Mutations in a minibinder designed against a thiol reductase thioredoxin

The target was a thiol reductase thioredoxin from Comamonadaceae.

Target sequence: MSHSLTDPDLLALLSDTLNGAAAPAGAAGAVICLCAQWCGTCREFATGFQQAAQAHPGLVFRWVDVEDESAAVGDLDVETFPTLVIGAADGGVRFAGPVLPQAAQIPRLLKSLGL

Starting binder sequence: SEREQVMRRIRRLERRARWLIMRIFEINNPEFAALNERRIEQLELLLEEFRNKKEQIDHVKDPEKLQELYAEIRPFLAEREAEIDAIRAILRAQ

All structures and effects described here were computed, and none was measured.

Trial 1 introduced R8K, R15Y and E26R into the starting binder, the first incumbent, and the variant ranked lower. In the incumbent's first helix, R8 and R15 formed salt bridges with target D75, and R15 also hydrogen-bonded to the backbone of target G74 and L76. Binder E26 lay against target W38 and bonded to the G40 backbone. The variant could not be placed reliably, though losing a positive charge beside D75 may have contributed.

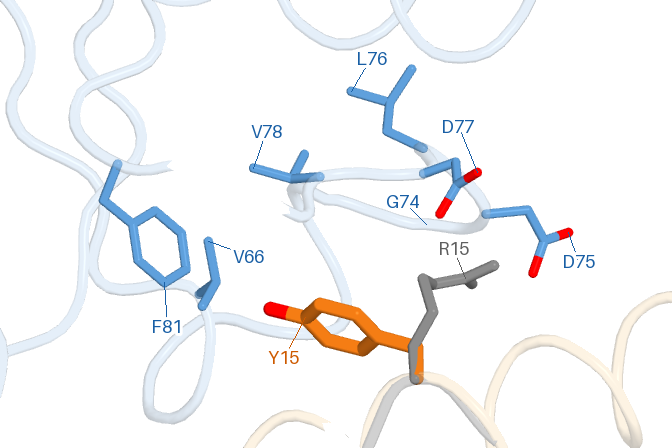
R15Y laid onto the incumbent's pose near target G74, D75 and L76, with the old side chain gray, the new one orange and target residues blue. The close-ups each come from a single predicted structure, whose polar contacts are dashed; the description keeps to bonds found in a majority of the models.

In trial 2, R8M with R23Q was predicted to impair binding. Binder R23, further along the first helix, had rested on target W38 and paired with target E67. Both replacements were neutral, so neither could keep its predecessor's salt bridge, but the model gave no dependable complex in which to examine the consequences.

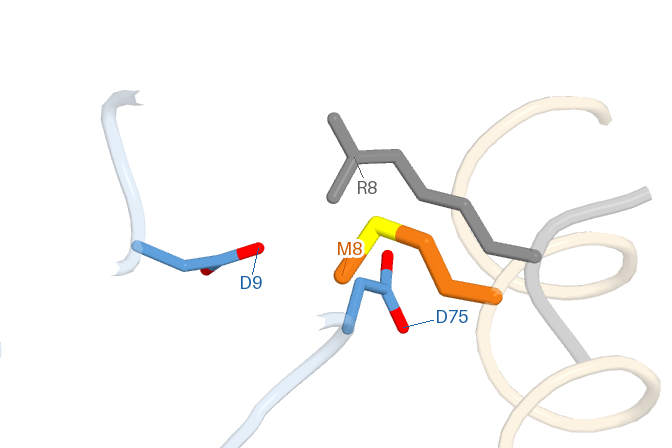
R8M with target D9 and D75.

Trial 3 combined R8N, R15Y, M22R and E26W and came out behind in the prediction. It removed both arginines' charges near target D75 and put a charge in place of binder M22, which had packed on the indole ring of target W38. Either change could have been costly, and the variant's placement was too uncertain to tell.

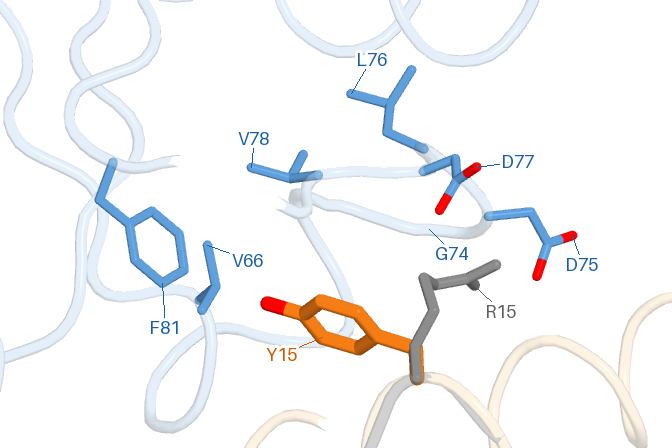
R15Y superimposed on the incumbent's pose beside target G74 to V78.

The calculation disfavored R15Y with E26M in trial 4. Binder R8 was intact this time, yet no well-defined complex emerged. Tyrosine could not reproduce the salt bridge from binder R15 to target D75, and methionine lacked the carboxylate with which binder E26 could accept a hydrogen bond from the target G40 backbone.

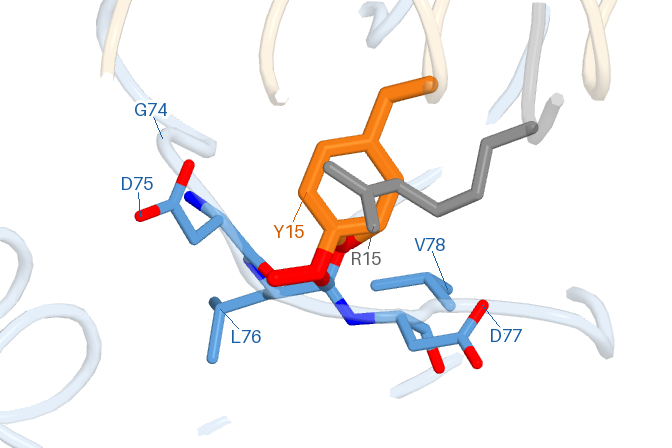
R15Y with target G74, D75, L76 and D77.

Trial 5, comprising R8Y, R15I, R23K and R88A, underperformed in silico. Binder R88, in the third helix, had lain against target E67 and formed a salt bridge with D68. All of the replaced arginines had been paired with target carboxylates, and only position 23 stayed positive. Lost charge complementarity was a plausible cause, although the binding mode was unresolved.

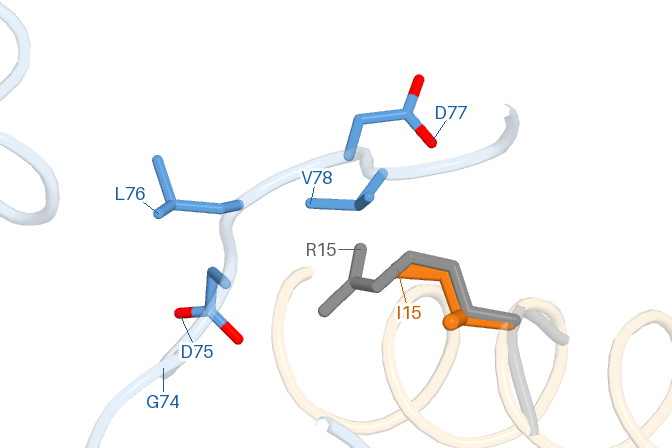
R15I laid onto the incumbent's pose near target G74 to V78.

In trial 6, R12M with R23H ranked far higher, and both mutations were carried forward in a new incumbent. Binder M12 gave up the arginine's salt bridge with target D75 and only grazed S70, while neighboring binder R11 began pairing with D75. Binder H23 kept the packing on target W38 but lost the salt bridge with E67.

Elsewhere, binder R16 gained contact with target S70 and binder E26 with target C39, while binder W19 lost contact with target F81. Histidine's compact ring may have suited the indole, and methionine may have eased the crowding of positive charges around D75. The two effects could not be separated.

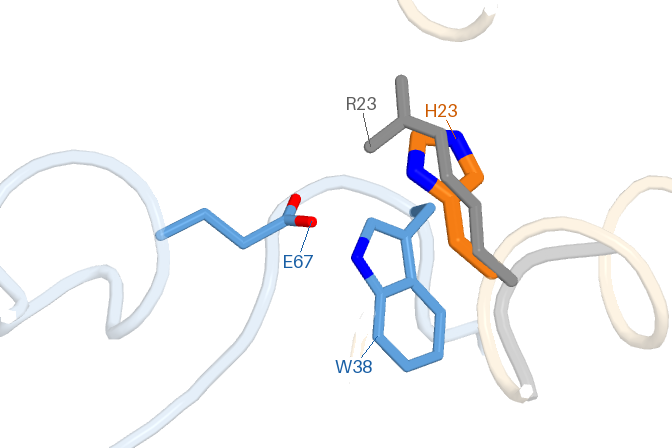
R23H with target W38 and E67.

R8N and R15Q, tested in trial 7, came out far behind in the prediction. In the new incumbent, binder R8 paired with target D9 and touched D75, while binder R15 still held D75 and the adjacent backbone. The amides could donate hydrogen bonds but supplied no charge to this acidic patch, a possible reason why no credible pose was found.

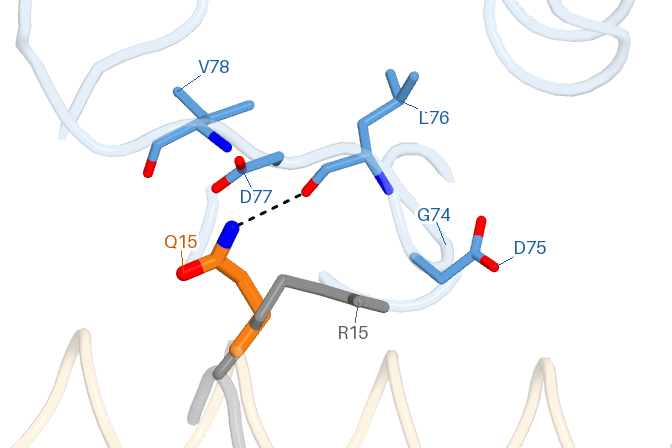
R15Q with target G74, D75, L76 and D77.

Trial 8 paired R16Y with E26V and was strongly disfavored by the calculation. Binder R16 had leaned on target S70, and binder E26 had reached W38, C39 and the G40 backbone. Valine was short, nonpolar and less suited to a helix, while tyrosine put a bulky ring where a flexible chain had been. With no trustworthy complex, neither explanation could be checked.

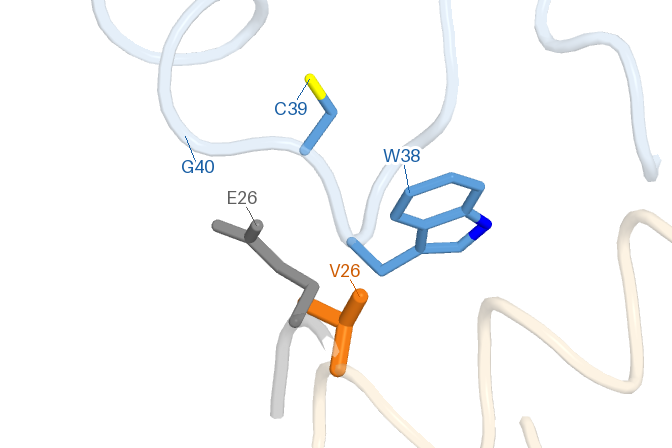
E26V with target W38, C39 and G40.

In trial 9, R8N with R88V was predicted to impair binding severely. Asparagine could not retain the salt bridge from binder R8 to target D9, and valine was probably too short to reach target E67 as binder R88 had. Both changes removed positive charge facing acidic residues, and the variant's position on the target was left uncertain.

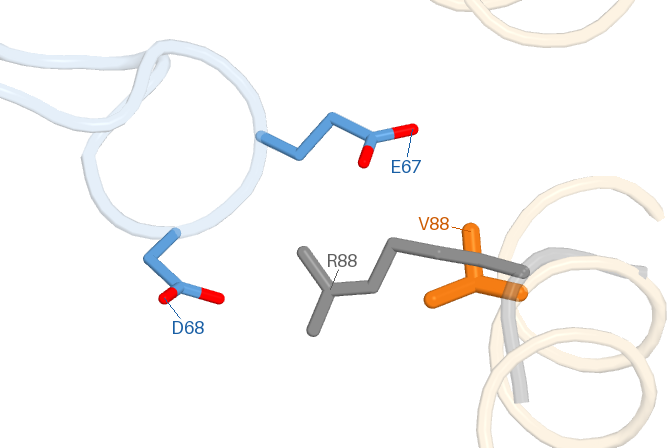
R88V superimposed on the incumbent's pose near target E67 and D68.

The trial 10 variant, with W19R, H23R and R92D, ranked far lower. Binder W19 had packed on target V66 and V73 while hydrogen-bonding to the V78 backbone, a mixed site well suited to an indole. Binder R92, in the third helix, had bonded to target Q37 and paired with D68, which aspartate would be expected to repel. H23R also undid the ring contact with target W38. No reliable pose was available to apportion the loss.

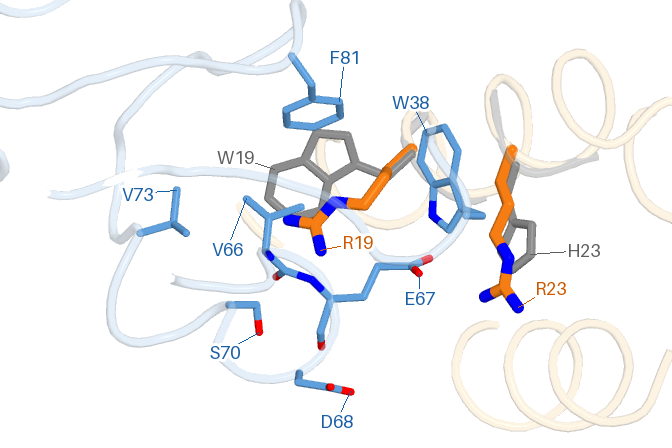
W19R and H23R laid onto the incumbent's pose among target W38, V66, E67, V73 and F81.

Trial 11 made R16L, R18L and L20A, which together underperformed in silico. Binder L16 still packed on target S70, L18 lost the arginine's faint contact with target D77, and A20 brushed target E67 as leucine had. Binder W19 even regained target F81, and binder R88 formed a salt bridge with E67. The contacts did not explain the decline.

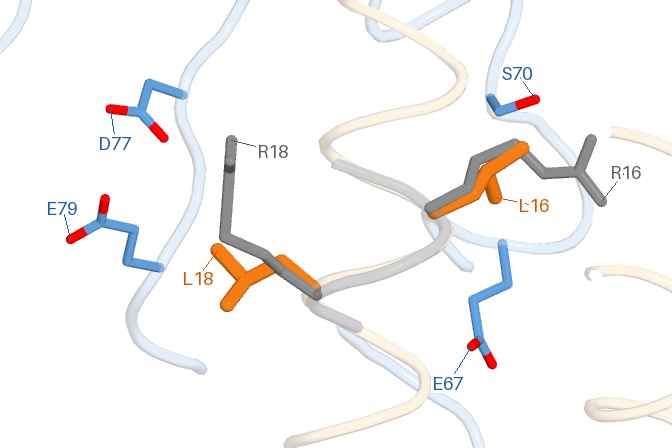
R16L and R18L with target E67, S70, D77 and E79.

In trial 12, R15N, I27T and R88K were predicted to improve binding, and all three passed into the next incumbent. Binder N15 kept the hydrogen bond to the target L76 backbone but gave up G74 and D75. Binder T27 lightly touched target W38, where isoleucine had no longer made lasting contact, and binder K88 bonded to the target E67 backbone instead of merely resting against that residue.

Binder M12 now packed on target G74 and D75, and binder H23 hydrogen-bonded to target E67. Binder E26 lost target C39 and G40, and binder R92 lost target Q37. The short asparagine may have let the helix settle closer, though its contribution was not isolated. A charge at position 15 was evidently dispensable in this combination.

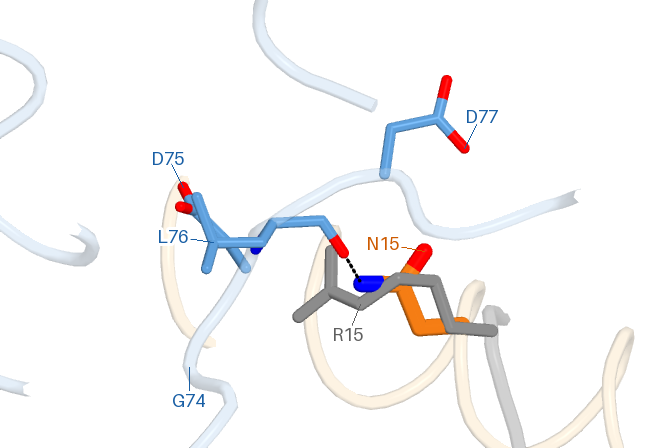
R15N with target G74, D75, L76 and D77.

Trial 13, R8S with M12L, came out behind in the prediction. Binder R8 had formed salt bridges with target D9 and D75, whereas serine scarcely reached D75. Binder L12 kept target G74 and exchanged D75 for S70. Binder N15, W19 and K88 gained contacts with target G74, S70 and E67, respectively, but these apparently did not compensate. The lost salt bridges were the likelier cause, though leucine could also have contributed.

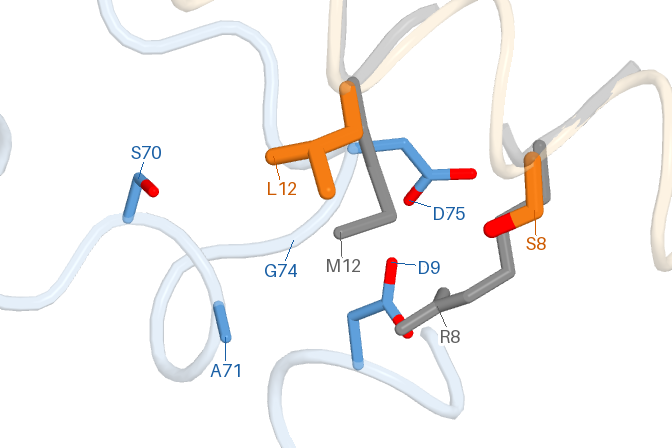
M12L and R8S with target D9, S70, G74 and D75.

The calculation strongly disfavored trial 14, which combined R8A, E26R, K88F and R92A. These removed the salt bridges of binder R8, the backbone bond of K88, and the pairing of R92 with target D65, E67 and D68. They also reversed the charge beside target W38. The variant had no convincing placement, consistent with weakened attraction to both acidic patches.

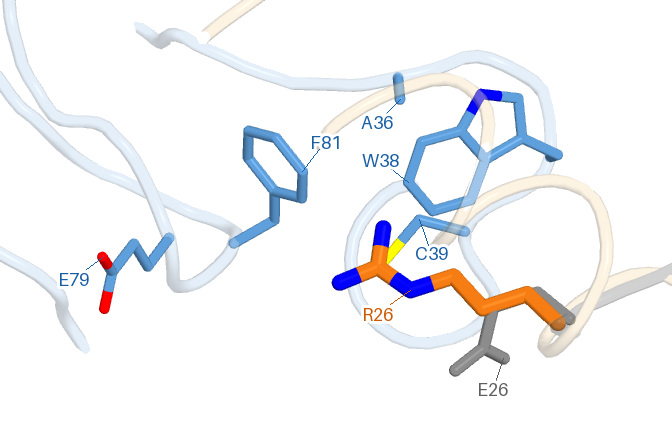
E26R superimposed on the incumbent's pose near target W38, C39, E79 and F81.

In trial 15, Q5E, R39F and E49Q left the ranking essentially unchanged, and the incumbent was kept. Binder position 5 lay in the first helix and positions 39 and 49 in the second. None made persistent contact with the target before or after mutation, which probably explained the tolerance of these charge changes.

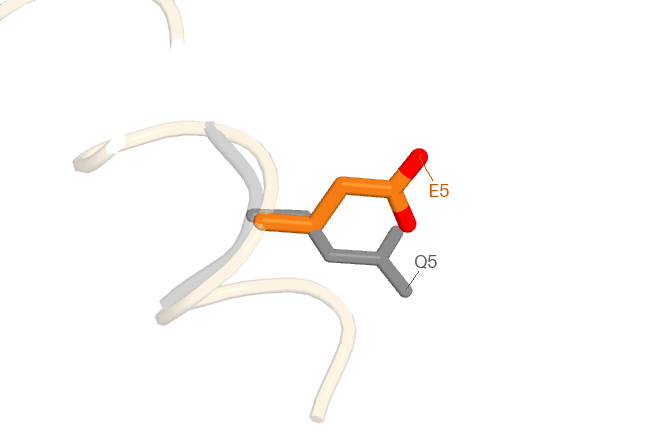
Q5E, with no target residue close enough to be drawn.

M12L, N15D and M22K ranked far lower in trial 16. Binder M12 had covered target G74 and D75, N15 had bonded to the L76 backbone, and M22 had packed on W38 and F81. Aspartate lacked asparagine's side-chain hydrogen-bond donor and brought negative charge near target D75 and D77, while lysine put a charge on an aromatic patch. These remained inferences, since the complex could not be modelled with confidence.

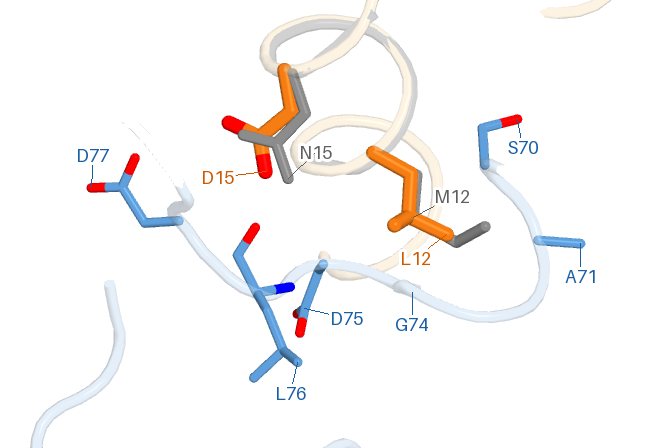
M12L and N15D laid onto the incumbent's pose near target G74, D75, L76 and D77.

Trial 17, with F25H, A34E, E49Q and Y70V, outperformed the incumbent in silico and replaced it. These binder positions were spread over all three helices, and none touched the target consistently in either design. Binder W19 gained packing on target S70, while binder R8 lost its packing on target D75 but kept the salt bridge. These small shifts did not account for the gain, which may have come indirectly through the binder's fold.

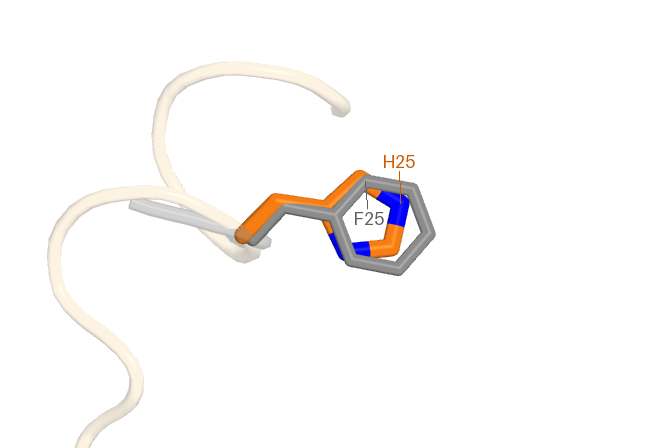
F25H, with no target residue near enough to be shown.

The best design overall was that of trial 17, which ranked far higher than the start and had a confidently predicted interface. It carried R12M, R15N, R23H, F25H, I27T, A34E, E49Q, Y70V and R88K.

Final binder sequence: SEREQVMRRIRMLENRARWLIMHIHETNNPEFAELNERRIEQLELLLEQFRNKKEQIDHVKDPEKLQELVAEIRPFLAEREAEIDAIKAILRAQ

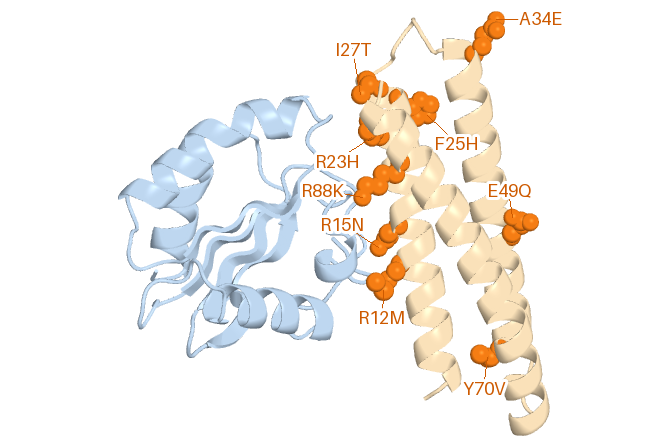
The final complex, with the target pale blue, the binder pale orange and side chains that differ from the start as orange spheres.

The predictions favored a binder with positive charges flanking a largely neutral center. On one flank, binder R8 paired with target D9 and D75, and binder R11 with D75. On the other, binder K88 bonded to the target E67 backbone and binder R92 paired with target D68. Between them, binder W19 packed on target V66, S70 and V73 and bonded to the V78 backbone. Methionines suited binder position 12, against target G74 and D75, and position 22, against target W38 and F81. Compact polar side chains suited position 15, where asparagine bonded to the target L76 backbone, and position 23, where histidine engaged target W38 and E67. Binder R16 rested on target S70, and binder E26 on target W38.

The predictions disfavored every variant that replaced binder R8 or E26, made position 88 nonpolar or removed the charge at 92. The same held for charges at 19 or 22, and for tyrosine, isoleucine, glutamine or aspartate at 15. Because no mutation was tested alone, these preferences describe combinations and remain tentative for any single position.